# A nanobody against the ATP synthase epsilon chain

The target is the ATP synthase epsilon chain from *Prochlorococcus marinus*, possibly a single domain of it.

Target sequence: MSLTLRVLAPDQSVFDGTAEEVILPSTTGLIGILPGHISLVTALDIGVMRVRTNGAWNSIALMGGFAEVEADDVTVLVNGAELGDSIDATTAEAELEQAKAKVSQMEGQEPSTEKIKAQQTFNRARARVQATK

Starting nanobody: QVQLQESGGGSVQPGGSLTLSCAASGYTYKVYFWGWFRQAPGKENEGVAAISTRLGLTTYADSVKGRFTISRDNAKDTVYLRMNSLKPEDTAIYYCASLHLLKGTGIPDDYWGQGTQVTVSS

Backbone model:
């Protein structure tokens, strides 16, 4: 038994194939999808989606969006997505260090637009590094 | 070829309301999923609201829950986003996206609109 999975972003299809299992970074927490899963629609965080094919796990960094599950079809519609295998781990680690440093510099400050942006940049960088592993 | 056209954007004061619409045209097969996304200046795009027409289910970003309502008119191939109690933080370009099932295959195909500006300022 298998799922059909499509990960769609503007101007491209990032993944189109079958999967044994999908783990989604839902805003309510990680949700594991296996064949026979009930129907759902969920919002997705900036985070890592994991896909198991042929017994092996692969990762996709997602920049937020939505997913629909119905009749073993999983469709992910997102603002941006990157296959983990396409991300340069060294560059991603460096970007994460920069983003982490900026968040640390703002620790203890009152909420502001700049603090929110720094946190989002950190979340994106963390997701990209996690997708490389 | 399918085209999505957003409308209803504009400028409003804080606390005001707007309704966005997005209509699909061209060689359309039935839309089964609509999504609204937005991009504020200097921020990443985010998903705002979505509706599965085949499941009758909706979901919203926490930041708009209780203020925004997504709905659709299947006869017109149109989705709406009713935005109440607007805040300056809602200022963004709003984009719609749709998923269509191709006849005979069940393969989803996605389309994205050009965007409409919403500005909330005093």
């Amino acid at each position: 038994m298998s799922l059909t999975l499509r990960v769609l972003a503007p101007d491209q299809s990032v993944f189109d194939g079958t999967a044994e299992e999908v783990i989604l970074p839902s805003t309510t927490g990680l949700i594991g999808i296996l064949p026979g899963h009930i129907s759902l629609v969920t919002a997705l965080d900036i985070g890592v989606m994991r896909v198991r094919t042929n017994g092996a796990w692969n990762s996709i960094a997602l920049m937020g969006g939505f997913a629909e599950v119905e009749a073993d079809d999983v469709t992910v519609l997102v603002n941006g997505a990157e296959l983990g295998d396409s991300i340069d781990a060294t560059t991603a680690e460096a970007e994460l260090e920069q983003a982490k440093a900026k968040v640390s510099q703002m620790e203890g400050q009152e909420p502001s637009t700049e603090k929110i942006k720094a946190q989002q940049t950190f979340n994106r960088a963390r997701a990209r590094v996690q997708a490389t592993k | 070829q399918v085209q999505l056209q957003e409308s209803g954007g504009g400028s409003v004061q804080p606390g005001g309301s707007l309704t966005l619409s997005c209509a699909a045209s061209g060689y359309t097969y039935k839309v089964y999923f609509w999504g609204w996304f937005r991009q504020a200046p200097g921020k990443e795009n985010e998903g705002v609201a979505a509706i599965s027409t085949r499941l009758g289910l909706t979901t919203y970003a926490d930041s708009v829950k209780g203020r925004f309502t997504i709905s659709r008119d299947n006869a017109k191939d149109t989705v709406y986003l009713r935005m109440n109690s607007l805040k300056p933080e809602d200022t963004a370009i709003y984009y719609c996206a749709s998923l269509h099932l191709l006849k005979g295959t069940g393969i989803p195909d996605d389309y994205w609109g050009q965007g409409t500006q919403v500005t909330v300022s005093s």

Structures and binding outcomes here all come from computer prediction, not from measurement. Residues are numbered sequentially along each chain.

## The CDR2 loop

Does combining A50E, S52P, L55V and L57F, all in CDR2, improve binding to the target?

No, it is predicted to make binding much worse, so the starting nanobody remains the working design. There, A50 rests on target F66, S52 hydrogen-bonds to E68, L55 packs against S39, E68 and E70, and L57 covers V41. The model gives no reliable placement for the edited loop, so its new contacts can't be read. One plausible problem is E50, which puts a negative charge where a small, neutral side chain met an aromatic ring. With four edits made together, none can be singled out.

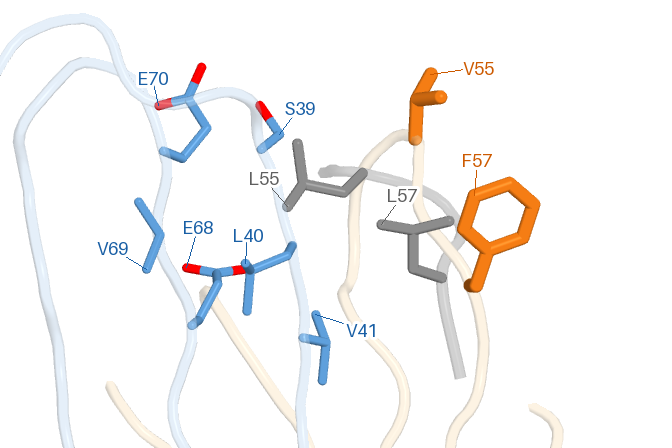
Close-up of L55V and L57F laid onto the earlier design's pose, near target residues S39, V41, E68 and E70, with old side chains gray, new ones orange and the target blue. Each close-up shows one of several predicted models, with close polar atoms joined by dashes; the discussion ignores those that don't recur across predictions.

## CDR1, CDR2 and the acidic patch

Is the variant with Y32K in CDR1 and G106D in CDR3 worth synthesizing if the goal is tighter predicted binding?

Yes, likely worth it: binding is predicted to improve, and both edits carry forward into the working design. Y32 packs on target E68 and hydrogen-bonds to T75, while K32 forms a salt bridge with D73. Position 106 has no steady contact before or after. Some CDR2 contacts are lost, including the S52 and R54 links to E68. A positive side chain probably suits this acidic patch of E68, E70 and D73, though the pair doesn't isolate K32's share.

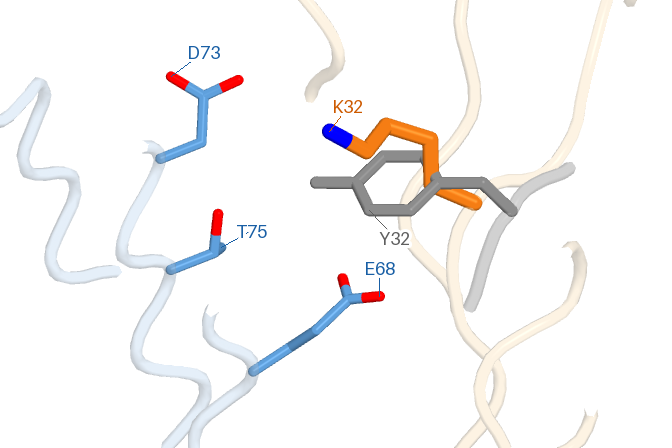
Close-up of Y32K with target residues E68, D73 and T75.

How does R54Y, a single edit in CDR2, alter the interaction between the binder and the target?

The interaction is predicted to be diminished, and R54 stays. In the working design R54 forms a salt bridge with target E70. Y54 still packs on E70 but carries no charge to pair with it, which is the likely cost.

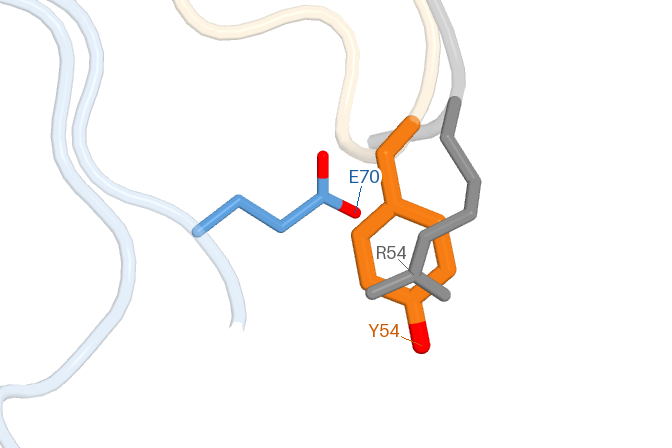
Close-up of R54Y with target residue E70.

## Position 108 in CDR3

Does P108L, in CDR3, improve binding to the target?

Yes, the prediction favors it, and L108 joins the working design. P108 only grazes target R6, whereas L108 packs against R6, L8 and T75. In the framework, E44 also gains contacts with Q120, and N45 gains a hydrogen bond to N79. Since this edit stands alone, the predicted gain belongs to it, probably because leucine offers a larger greasy surface to this part of the target.

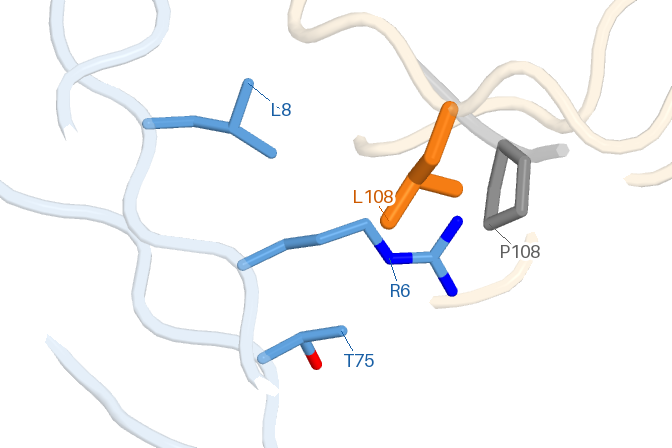
Close-up of P108L with target residues R6, L8 and T75.

Is a variant with K32G in CDR1, A50I and R54S in CDR2, and L108F in CDR3 worth synthesizing if the aim is a stronger predicted interaction?

No, it probably binds far worse, and the working design is unchanged. Before the edits, K32 forms salt bridges with target E68 and D73, R54 forms one with E70, A50 sits on F66, and L108 packs on R6, L8 and T75. No trustworthy arrangement is predicted afterwards. Losing two positive charges opposite acidic residues is a likely contributor, but the four edits can't be separated.

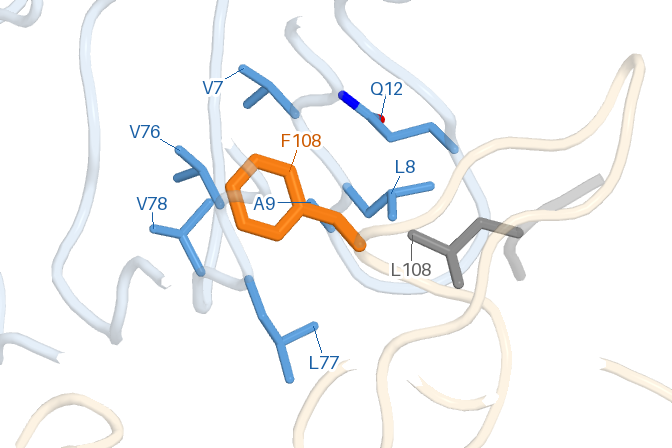
Close-up of L108F laid onto the earlier design's pose, with nearby target residues including L8, L77 and V78.

How does pairing T59R in CDR2 with L108M in CDR3 alter the interaction between the binder and the target?

It is expected to weaken it, so neither edit is kept. T59 packs on target V41, T42 and F66, and its side chain hydrogen-bonds to the backbone of A43. R59 keeps that packing, adds A43 to it, and hydrogen-bonds to the backbone of V41 instead. M108 touches the same three residues as L108, and K32 even gains a salt bridge with E70. These contacts don't explain the decline.

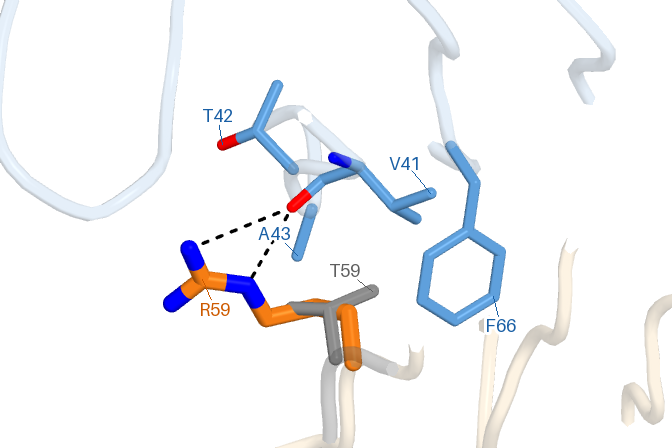
Close-up of T59R with target residues V41, T42, A43 and F66.

Does combining S52D, R54E and L55A in CDR2 with L108G in CDR3 improve binding to the target?

No, binding is predicted to be much worse, and the working design stands. D52 brings a negative charge close to target E68 and E70. E54 gives up the salt bridge R54 made with E70, and A55 loses even the slight contact L55 had. G108 drops the leucine's packing, leaving a hydrogen bond from its own backbone to R6. K32 also loses its salt bridge with D73. Repulsion between like charges probably contributes, but the edits share the result.

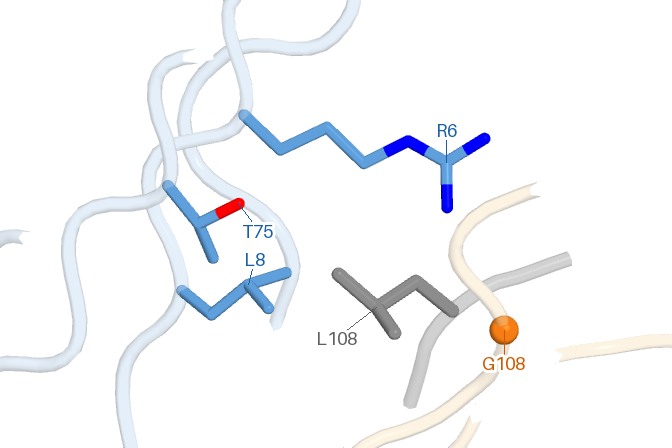
Close-up of L108G with target residues R6, L8 and T75.

## Across CDR2 and CDR3

Is a variant with T53A and L55T in CDR2 plus H100V and D110S in CDR3 worth synthesizing if the goal is tighter predicted binding?

Yes, likely so: the prediction is for better binding, and all four edits enter the working design. Positions 53 and 100 have no steady target contact before or after. L55 only brushes S39 and E70, while T55 packs on E70. D110 packs on L8 and L77; S110 keeps L8, and its side chain hydrogen-bonds to the backbone of A9. S52 also regains its hydrogen bond to E68. The new polar contacts may help, but no single edit can claim the gain.

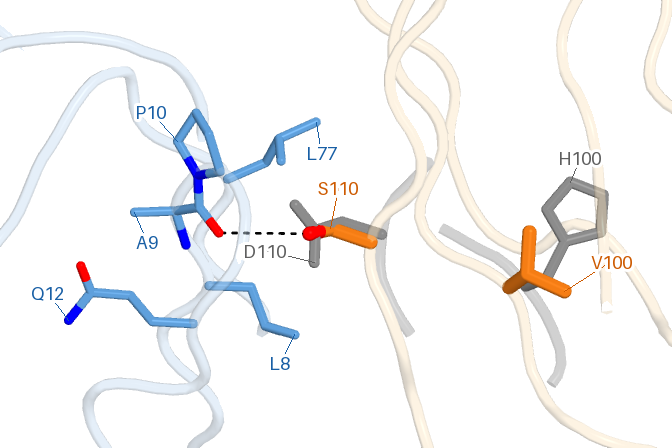
Close-up of D110S and H100V with nearby target residues including L8, A9 and L77.

How do A50Y and T58L in CDR2, together with L108R and S110A in CDR3, alter the interaction between the binder and the target?

The interaction is predicted to be greatly diminished, and the working design is retained. Y50 actually gains contacts, packing on target V41, F66 and E68 and hydrogen-bonding to E68. L58 grazes V41 just as T58 did. R108, however, loses the contacts with L8 and T75 and sits near R6, while A110 loses the hydrogen bond to A9. K32 also loses its salt bridge with E68. Placing one positive charge near another at R6 is a likely fault, though not an isolated one.

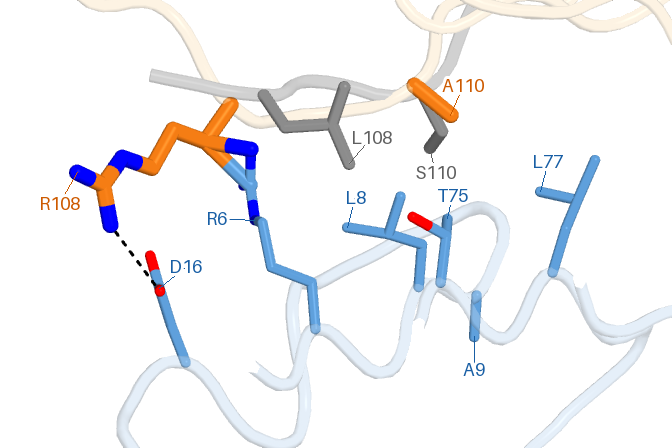
Close-up of L108R and S110A with nearby target residues including R6, L8, A9 and T75.

## Positions 54 and 28

Does R54K, in CDR2, improve binding to the target?

No, it is predicted to be roughly neutral, so R54 remains. Both side chains pack on target E70 and form a salt bridge with it. Keeping the positive charge probably keeps the interaction.

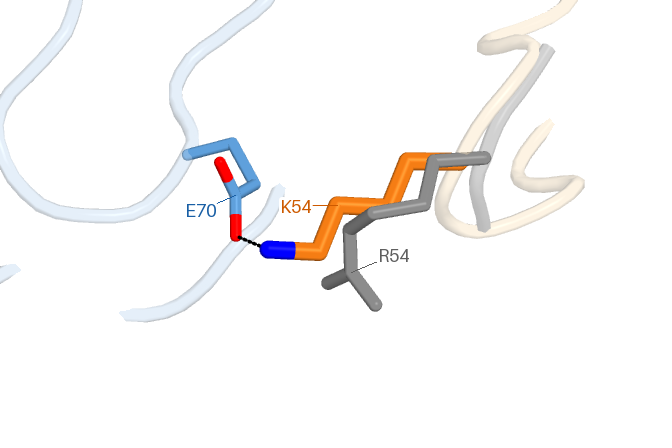
Close-up of R54K with target residue E70.

Is the T28D variant, edited in CDR1, worth synthesizing if a stronger predicted interaction is the aim?

Probably not; predicted binding looks unchanged, and T28 is kept. Neither residue makes a steady contact with the target, which fits the flat result.

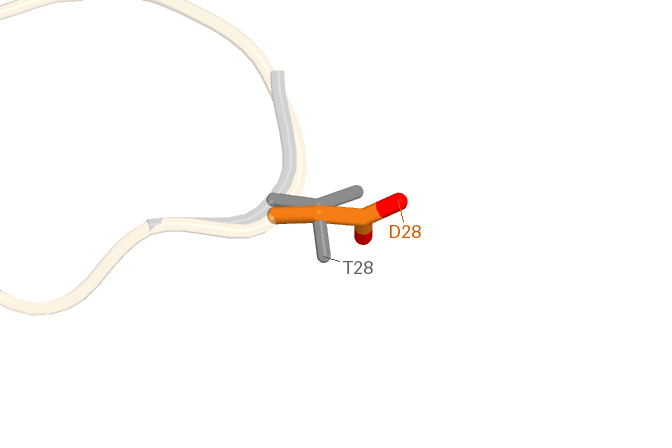
Close-up of T28D, with no target residue near enough to be drawn.

## CDR1 and CDR3 against the strands

How do L101S and D106S, both in CDR3, alter the interaction between the binder and the target?

They are expected to leave it essentially unaltered, and the working design stays the same. L101 only skims target R6, and S101 has no steady contact. At 106, the hydrogen bond to R6 comes from the binder's backbone and survives the edit, which probably explains the tolerance there. K32 also gains a salt bridge with E70.

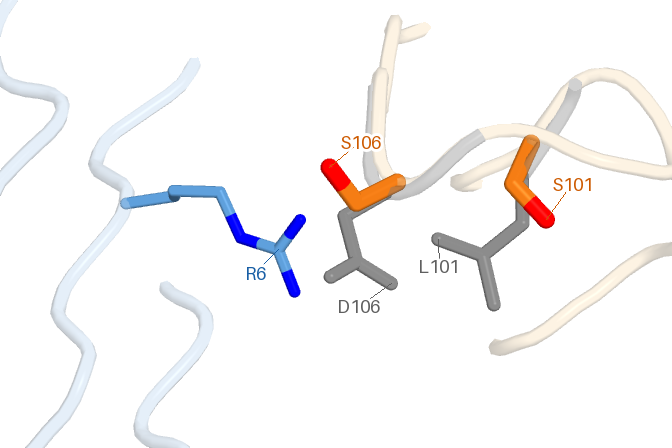
Close-up of D106S and L101S with target residue R6.

Does K32H in CDR1, paired with T55N in CDR2, improve binding to the target?

No, the prediction is about level, and neither edit is adopted. K32 forms salt bridges with target E68 and D73 and packs on T75; H32 just grazes E68. N55 replaces T55's packing on E70 with a hydrogen bond. Meanwhile R54 shifts its salt bridges from E70 to E68 and D73, which may offset the loss at 32.

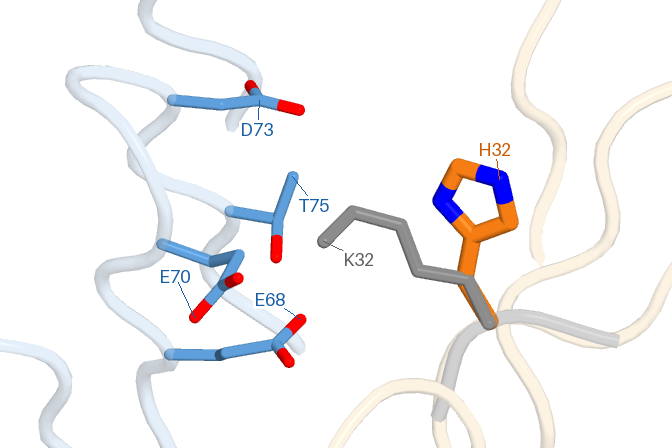
Close-up of K32H with target residues E68, E70, D73 and T75.

Is the F33L variant, edited in CDR1, worth synthesizing if the goal is tighter predicted binding?

Probably not; binding is predicted to be about the same, and F33 stays. F33 packs on target V41, F66, E68 and L77, while L33 keeps only E68. K32 gains a salt bridge with E70, and L99 gains packing on T75. Whether these balance the lost packing is unclear from the contacts.

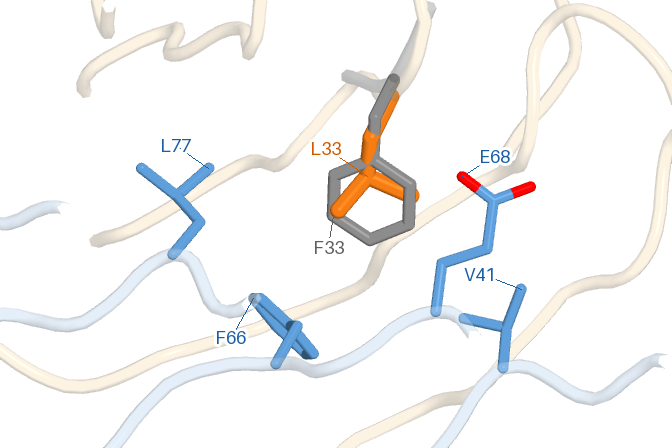
Close-up of F33L with target residues V41, F66, E68 and L77.

How does combining L99N and D109K, both in CDR3, alter the interaction between the binder and the target?

It is predicted to leave the interaction much as it was, so neither edit is carried forward. N99 packs on target L8 and L77 as L99 did, and K109 grazes L8 as D109 did. Such similar contacts fit the neutral result.

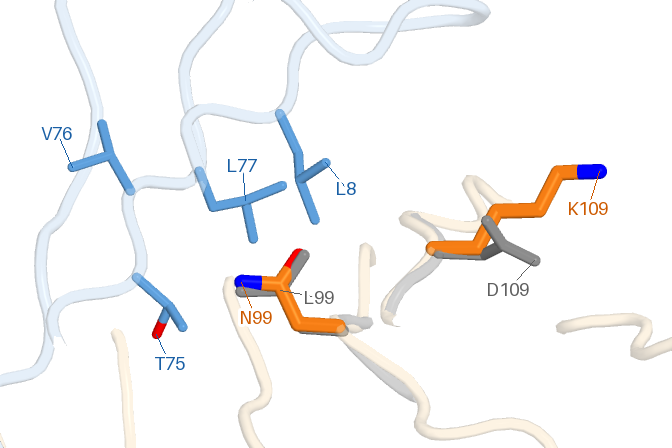
Close-up of L99N and D109K with target residues L8, T75, V76 and L77.

## The whole interface

Which design is predicted to be best overall?

It is the working design set by T53A, L55T, H100V and D110S, which also carries Y32K, G106D and P108L. It is predicted to bind far better than the starting nanobody.

Final nanobody: QVQLQESGGGSVQPGGSLTLSCAASGYTYKVKFWGWFRQAPGKENEGVAAISARTGLTTYADSVKGRFTISRDNAKDTVYLRMNSLKPEDTAIYYCASLVLLKGTDILDSYWGQGTQVTVSS

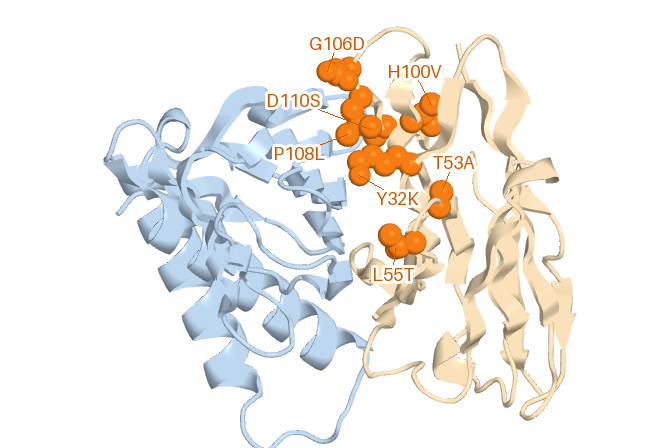
The whole final complex, with the target pale blue, the binder pale orange and the side chains that differ from the start shown as orange spheres.

What does this target want from a binder?

The predictions favor positive charge facing the acidic patch of E68, E70 and D73. At 54, arginine and lysine are predicted to serve equally, while tyrosine alone is predicted to weaken binding. Lysine at 32 fits the same patch, although histidine is tolerated when paired with T55N. Negative side chains at 52 and 54 are best avoided, since they appear together in a design predicted to be much weaker.

At 108, near R6, L8 and T75, leucine is the favored choice and is predicted to beat proline. Phenylalanine, methionine, glycine and arginine appear there only in combinations predicted to be weaker, so their own effects remain uncertain. Position 50, against F66, is best kept as a small alanine: glutamate, isoleucine and tyrosine all occur in groups predicted to be much weaker, again without isolation. Threonine at 59 is also the safer choice, for the same guarded reason.

Other positions are more forgiving. Leucine can replace phenylalanine at 33, and asparagine can replace leucine at 99 alongside D109K, with little predicted change. At 106 the backbone makes the contact, so aspartate and serine both serve. Serine at 110 adds a hydrogen bond to A9, but its separate value is untested. In the framework, F37, E44, N45 and W112 also touch the target; none was edited, so keeping them is the cautious course.